# Designing a minibinder against a Hyphomicrobium anti-sigma regulatory factor

A phenylalanine sits at the heart of this site, where a glycine-rich loop turns into a helix. It belongs to the target, an anti-sigma regulatory factor (Ser/Thr protein kinase) from Hyphomicrobium. All structures and binding effects described here are computed, not measured.

Target sequence: MKFAGQISLQPTPSDVTRLNAWLDRTFVESRIEKSLAADLKLCLNEIVANLISYGLKDRAGPFISIDINLQPGCAKATVRDNGAYFDIREWPLPKDRDLMSGEPGGFGVALIRERASRIDYAREGEFNRLDIACEG

Starting binder, 65 residues: MTKKELIEEIKKAYKKGNFKKTLELMKEFLLEFGYITEDEIGPYGPYGSSQDIKKVVIEKIKEEL

Predicted starting complex, target first:
């Protein structure tokens, strides 16, 4: 069973809530494998959190567009935003992995890179395009 | 699992680089010991970010020391 859908959101708490409700309905309707649904949902929430905290911070007219493509064994998403350049593939992973060391950042990116089987990034003018896939 | 045991499991999973398990244990820690509620970390809650959860967990572990 295949499913394709799109949602547009502002980087606000209410729209994060709306995104997650939409994802839950989408995963039920598509009958995608629960593990892939969970992984894609985790990745998307981390990506949006990064945009809210960094990429879209203080941007005028900020937006996020998420396209989802779901099929047996493969859950894909394309995230487009008008934020600052941010290629998560370039972000450093936690180095010594000591929880209490106070090492800043990197946990969300580490989760994304752990759970996504493919990550592609492109800067298209003033827009970021991030493609992720979670595969069973 | 005791609070101390769960804290050690979190540190162990993070050290191994098992980040999904680390996040699951962190949520369990915050929920089991009443630091947050289920609606705060559910699909509609304010803790949709792993970095926010990690920050709170570290703060609560420090309070135990």
């Amino acid at each position: 069973m295949k499913f394709a859908g799109q949602i547009s959101l502002q980087p606000t708490p209410s729209d994060v809530t709306r995104l997650n409700a939409w994802l839950d309905r989408t995963f039920v309707e598509s009958r995608i494998e629960k593990s892939l649904a969970a992984d894609l949902k985790l990745c998307l929430n981390e990506i949006v959190a990064n945009l809210i905290s960094y990429g879209l911070k203080d941007r005028a007219g900020p937006f996020i567009s998420i396209d989802i493509n779901l099929q047996p064994g493969c859950a894909k998403a394309t995230v487009r935003d008008n934020g600052a350049y941010f290629d998560i593939r370039e972000w450093p992973l936690p180095k010594d992995r000591d929880l209490m060391s106070g090492e800043p950042g990197g946990f969300g990116v580490a989760l994304i890179r752990e759970r996504a089987s493919r990550i592609d990034y492109a800067r298209e003018g003033e827009f970021n395009r991030l493609d992720i896939a979670c595969e069973g | 699992m005791t609070k101390k045991e769960l804290i050690e499991e979190i540190k162990k999973a993070y050290k191994k680089g098992n980040f999904k398990k680390t996040l699951e244990l962190m949520k369990e820690f915050l929920l089991e010991f009443g630091y947050i509620t289920e609606d705060e970390i559910g699909p509609y809650g304010p803790y949709g970010s792993s970095q926010d959860i990690k920050k709170v967990v570290i703060e609560k572990i420090k309070e135990e020391l």

That residue is the target's Phe107, flanked by a loop bearing Pro94, Arg97 and Leu99 and by Ala110, Leu111 and Glu114 along its own helix. The binder meets this surface with three helices. Each round mutates the incumbent, the best design so far, and is judged against it.

## 1. F19W + Q51E

This pair is predicted to stabilize the complex, and both mutations carry forward. In binder helix 2, Trp19 keeps the phenylalanine's contacts with the target's Arg97, Phe107, Ala110, Leu111 and Glu114, and its larger ring adds Pro94. In helix 3, Gln51 only grazes the target, whereas Glu51 hydrogen bonds to the backbone of Gly105 and Phe107. A carboxylate suits the free backbone NH groups at a helix start, but either mutation could supply the gain.

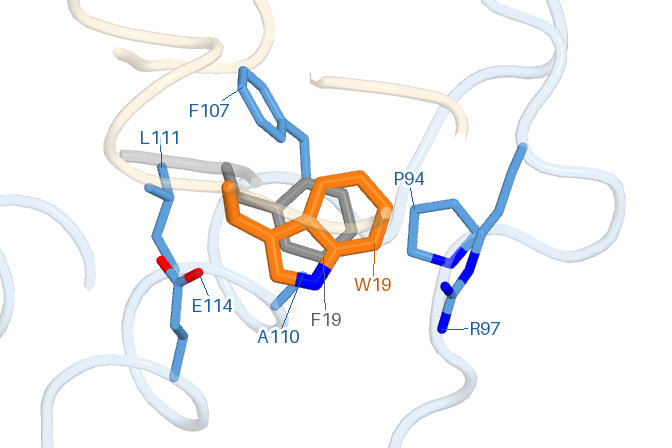
F19W among the target's Pro94, Arg97, Phe107 and Glu114, with the old side chain gray, the new one orange and target residues blue. These views use one predicted model apiece and draw its polar contacts as dashes; a bond that most other predictions lack is treated as absent in the text.

## 2. L23W + P43Y

Predicted binding is essentially unchanged, so the incumbent stays. Trp23 in helix 2 keeps the target's Leu111 but trades Phe107 for Leu42. In the binder's loop, Tyr43 rests against the target's Asn20 and Lys41, where proline made only glancing contact. The extra bulk brings no evident net benefit.

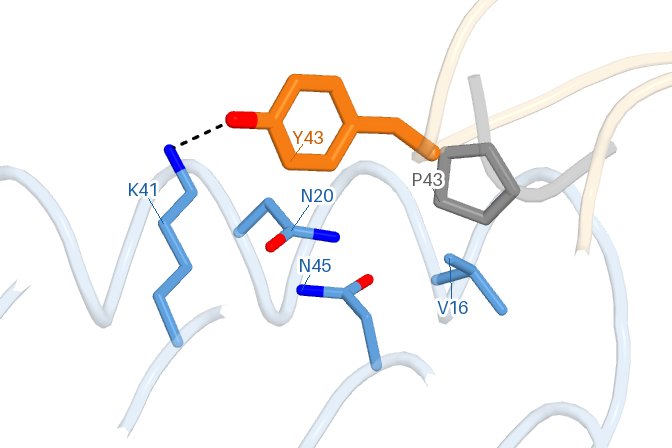
P43Y beside the target's Val16, Asn20, Lys41 and Asn45.

## 3. W19I + K54M

Predicted binding is weaker, and the pair is dropped. Ile19 falls short of the target's Pro94 and Arg97, which the tryptophan covers. Met54 in helix 3 keeps Leu99 and Phe107 and adds Pro104, but cannot make the lysine's hydrogen bond to the Glu103 backbone. Both changes plausibly loosen the hold on the target's loop.

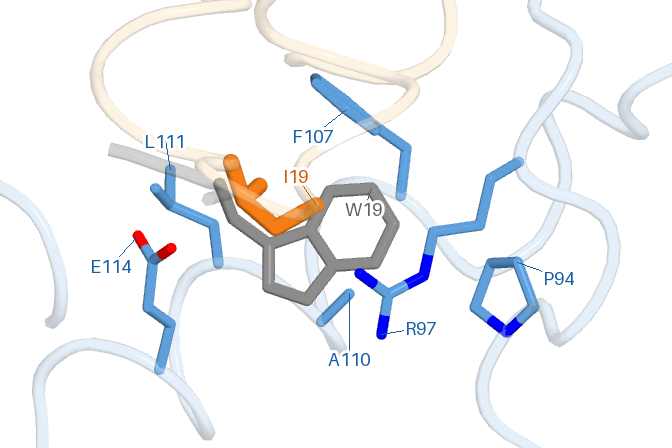
W19I with the target's Pro94, Arg97, Phe107 and Leu111.

## 4. S50A + E51K

The pair has little effect on predicted stability and is not kept. Ala50, in helix 3, loses the serine's side-chain hydrogen bonds to the target's Glu46 and Gly108, retaining a backbone bond to Glu46 and contact with Phe107. Lys51 gives up the glutamate's bonds to the target backbone. These polar contacts may be dispensable, or the two effects may cancel.

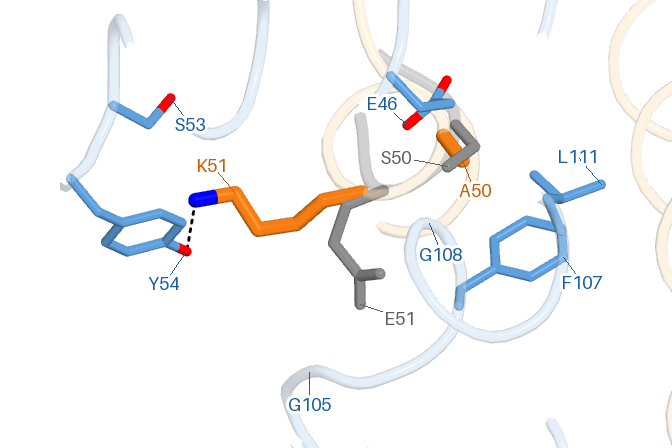
S50A + E51K near the target's Glu46, Gly105, Phe107 and Gly108.

## 5. W19L + E51R

These mutations are predicted to destabilize the complex and are discarded. Like isoleucine, Leu19 misses the target's Pro94 and Arg97. Arg51 only skims Tyr54 and Pro104, losing the glutamate's hydrogen bonds. Since round 4 tolerates a positive charge at 51, the missing ring is the likelier cause.

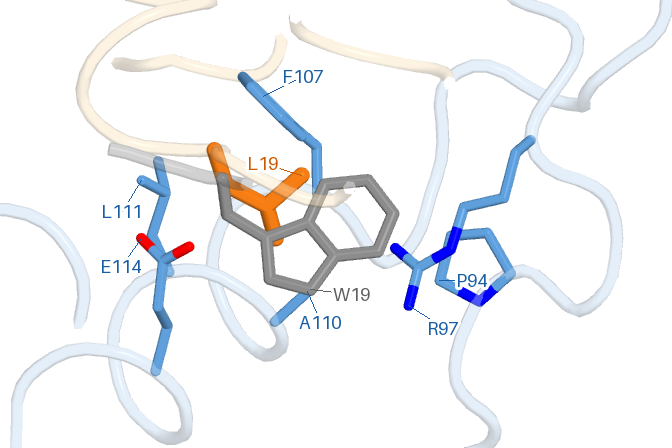
W19L facing the target's Pro94, Arg97, Phe107 and Ala110.

## 6. Y14G + W19S

Predicted binding is much weaker, leaving the incumbent in place. Tyr14 in binder helix 1 lies against the target's Pro94, Arg97, Asp98 and Leu99, and glycine forfeits nearly all of that. Ser19 hydrogen bonds to Arg97 but packs only against Leu111. Removing both rings probably empties much of the interface, and glycine may also weaken the helix.

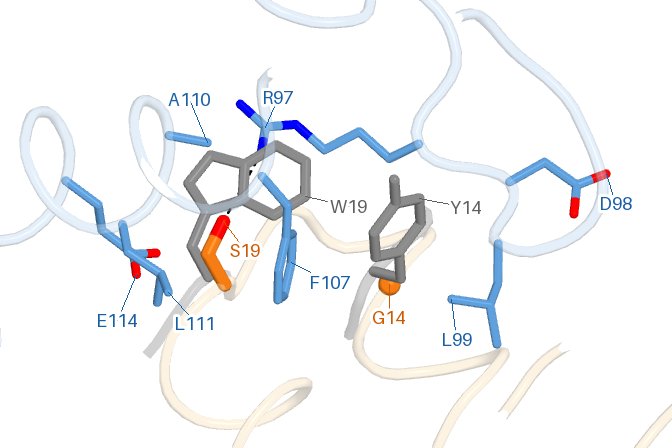
Y14G + W19S with the target's Arg97, Leu99, Phe107 and Leu111.

## 7. Y14M + E51S

The complex is predicted to be less stable, and neither mutation is kept. Met14 holds the target's Arg97 and Leu99 but loses Pro94 and Asp98, suggesting that a flexible chain covers this loop less well than a flat ring. Ser51 also loses the glutamate's bonds to Gly105 and Phe107, so the cost may be shared.

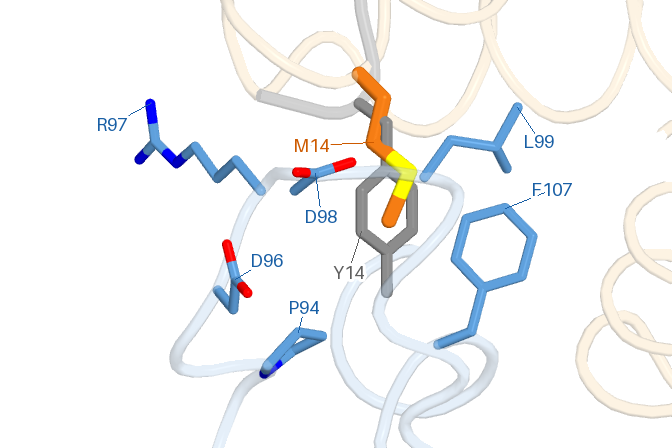
Y14M against the target's Pro94, Arg97, Asp98 and Leu99.

## 8. K54E + I58T

Predicted binding weakens, so the incumbent stands. Glu54 still touches the target's Leu99 and Phe107, but loses the bond to the Glu103 backbone and places a negative charge near that acidic residue. One turn along helix 3, the smaller, more polar Thr58 hardly reaches Leu99, which isoleucine packs against. Either loss could matter.

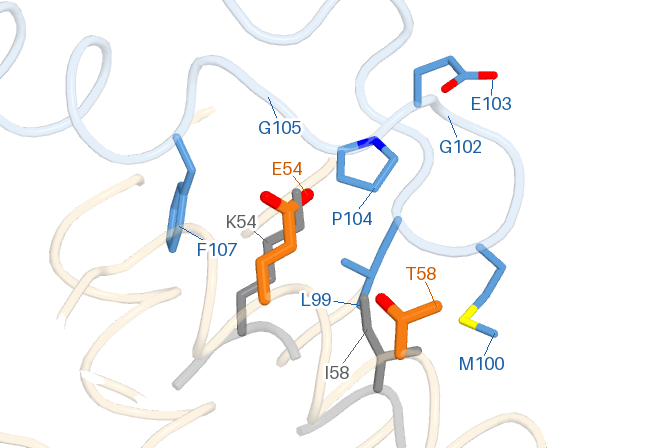
K54E + I58T near the target's Leu99, Met100, Glu103 and Phe107.

## 9. Y44P + S50A

Predicted binding is stronger, and this design becomes the incumbent. Tyr44 in the binder's loop has no lasting target contact, while Pro44 settles against the target's Pro13, Val16 and Thr17, and neighboring Pro43 gains Asn45. Ala50 again sheds the serine's side-chain bonds. Round 4 makes proline, with its new packing and rigidity, the likelier contributor, although neither mutation is tested alone.

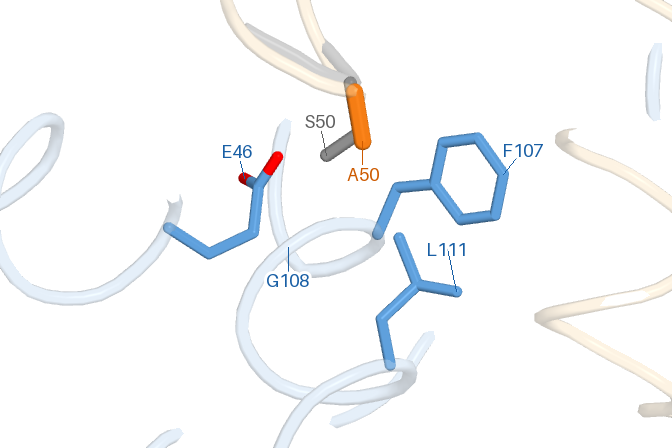
S50A beside the target's Glu46, Phe107, Gly108 and Leu111.

## 10. K20I + A50L

This pair is predicted to destabilize the complex severely and is rejected. Ile20 in helix 2 exchanges a salt bridge with the target's Asp39 for packing on Leu111. Leu50 reaches beyond alanine to Leu42, Gly108 and Leu111, yet the binder's Leu23 and Glu51 lose their hold on Phe107. The larger side chain may wedge the partners apart.

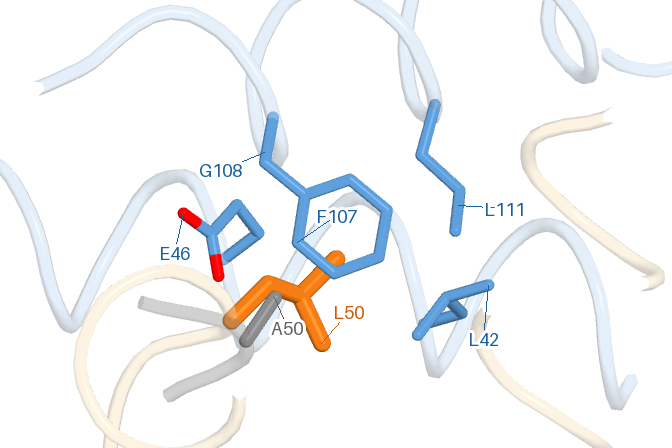
A50L among the target's Leu42, Glu46, Phe107, Gly108 and Leu111.

## 11. W19T + A50I

Predicted binding falls sharply, and the pair is dropped. Thr19 adds a hydrogen bond to the target's Glu114 but loses Pro94 and Arg97. Ile50 presses against Gly108 and Leu111, while the binder's Leu23 loses Phe107 and Leu111. Too little bulk at 19 and too much at 50 may both contribute.

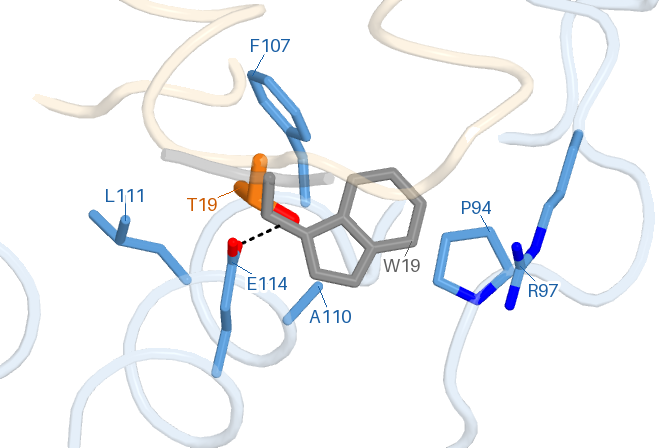
W19T with the target's Pro94, Arg97, Phe107 and Glu114.

## 12. W19L + P43Q

The incumbent stays, as predicted binding is far weaker. Leu19 again misses the target's Pro94 and Arg97, and Gln43 loses the proline's packing on Val16 and Asn45. The drop exceeds that in round 5, hinting that Pro43 matters beside Pro44, though the backgrounds differ.

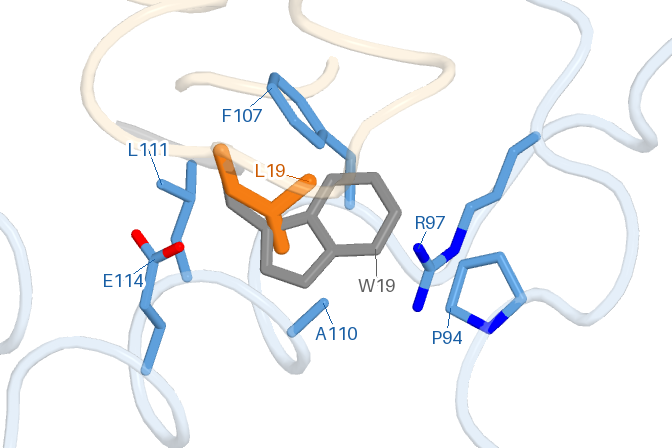
W19L beside the target's Pro94, Arg97, Leu111 and Glu114.

## 13. K20R + A50L

A large predicted destabilization rules out this pair. Arg20 keeps a positive charge near the target's Arg115 but loses the salt bridge to Asp39. Leu50 again meets Gly108 and Leu111, and the binder's Leu23 and Glu51 lose the same Phe107 contacts as in round 10. The repetition points toward the leucine.

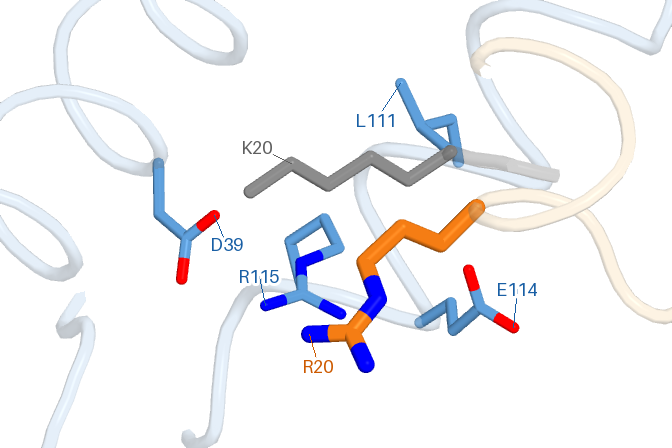
K20R near the target's Asp39, Glu114 and Arg115.

## 14. W19F + A50N

Predicted binding is much weaker, and the incumbent is retained. Phe19 touches the same target residues as tryptophan, while Asn50 adds a hydrogen bond to the target's Glu46 and contact with Leu111. The contacts do not explain the drop, though it would fit a size limit at 50 that applies to polar side chains too.

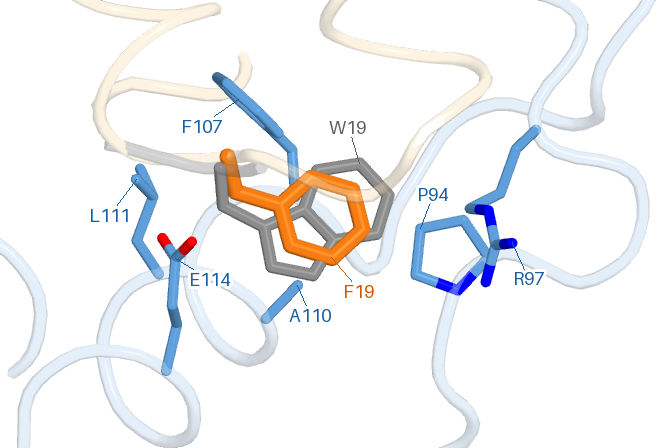
W19F among the target's Pro94, Arg97, Phe107 and Leu111.

## 15. K15E + A50L

The complex is predicted to be far less stable, so neither mutation survives. Glu15 in helix 1 gains a backbone hydrogen bond to the target's Arg97, which lysine only brushes. Leu50 reaches Gly108 and Leu111, and the binder's Leu23 again leaves Phe107. Similar losses with different partner mutations strengthen the inference that leucine crowds this spot.

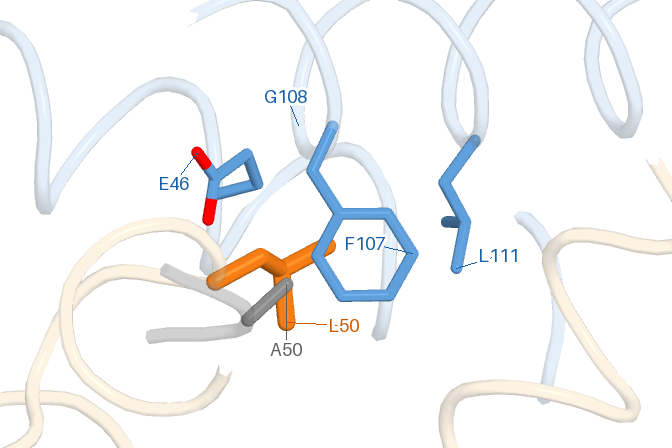
A50L against the target's Glu46, Phe107, Gly108 and Leu111.

## 16. K15Y + G48V

Predicted binding holds about level, and the incumbent remains. Tyr15 hydrogen bonds to the target's Leu99 backbone. Val48 in the binder's loop makes no lasting contact, though adjacent Tyr47 gains Asn45 and Glu46. The binder's Tyr14 and Trp19 both lose Arg97, perhaps offsetting those gains.

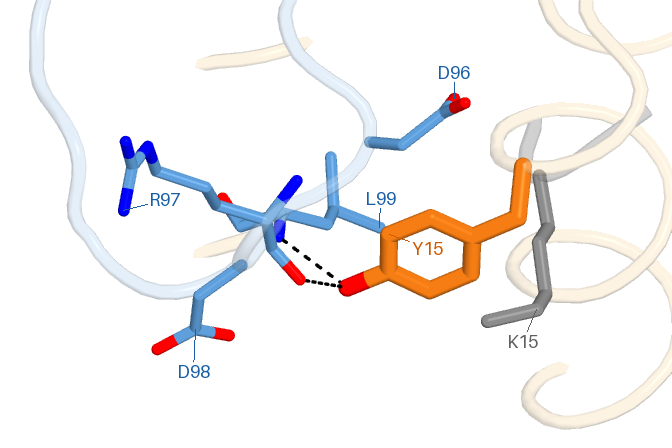
K15Y near the target's Asp96, Arg97, Asp98 and Leu99.

## 17. E24D + I36V

These mutations are predicted to stabilize the complex, and both are kept. Each shortens a side chain, at 24 in helix 2 and 36 in the loop, and neither position steadily touches the target before or after. The binder's Lys20 gains the target's Leu42 and loses both its Asp39 salt bridge and its like-charge approach to Arg115. The benefit may be indirect, as the contacts give no clear cause.

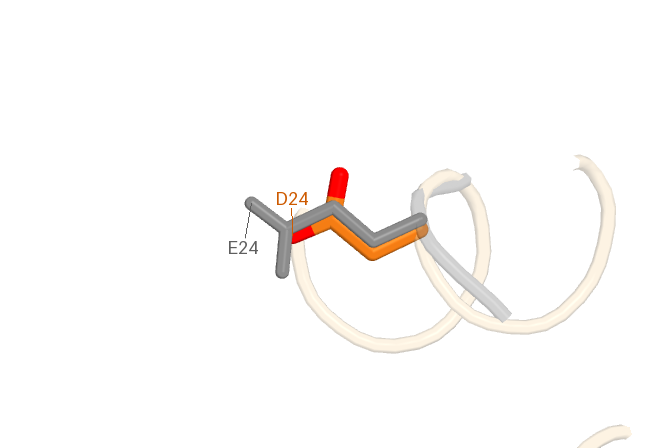
Close-up of E24D, with no target residue near enough to be drawn.

## The resulting design

The best design comes from round 17 and carries F19W + E24D + I36V + Y44P + S50A + Q51E. Its predicted binding is much stronger than the starting binder's, and the interface is modelled with confidence.

Final sequence: MTKKELIEEIKKAYKKGNWKKTLDLMKEFLLEFGYVTEDEIGPPGPYGSAEDIKKVVIEKIKEEL

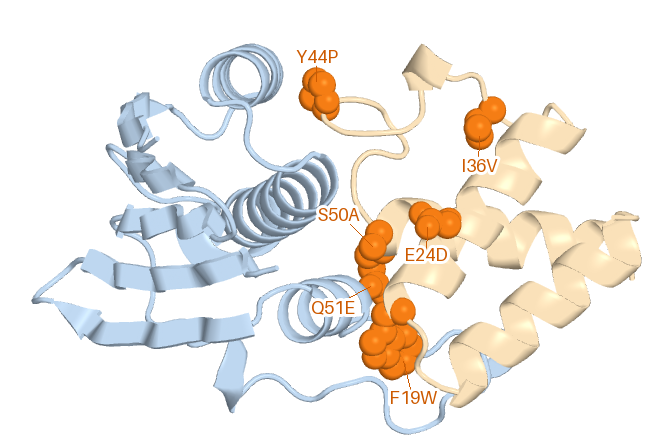
The whole final complex, with the target pale blue, the binder pale orange and side chains that differ from the start as orange spheres.

## What this target wants

The predictions favor a binder that surrounds the target's Phe107 and covers the neighboring loop, although paired mutations leave individual contributions uncertain. Aromatic rings suit binder positions 14 and 19, with tyrosine along the target's Pro94 to Leu99 and tryptophan spanning from Pro94 to Glu114. The binder's Thr22, Leu23 and Met26 add nonpolar packing on Phe107, while Ile58 and Ile61 cover the target's Leu99 and Met100.

At the edges, the models favor Lys54 for its reach to the target's Glu103 backbone, and prolines at binder positions 43 and 44 against the target's Val16. Glu51 complements the backbone at Gly105 and Phe107, but may not be essential. Nor does the salt bridge from binder Lys20 appear necessary.

Binder position 50 appears to need a small residue, alanine or serine: every design with leucine, isoleucine or asparagine there has much weaker predicted binding, despite added contacts at that position. The predictions also argue against replacing the rings at 14 and 19 with small or aliphatic side chains.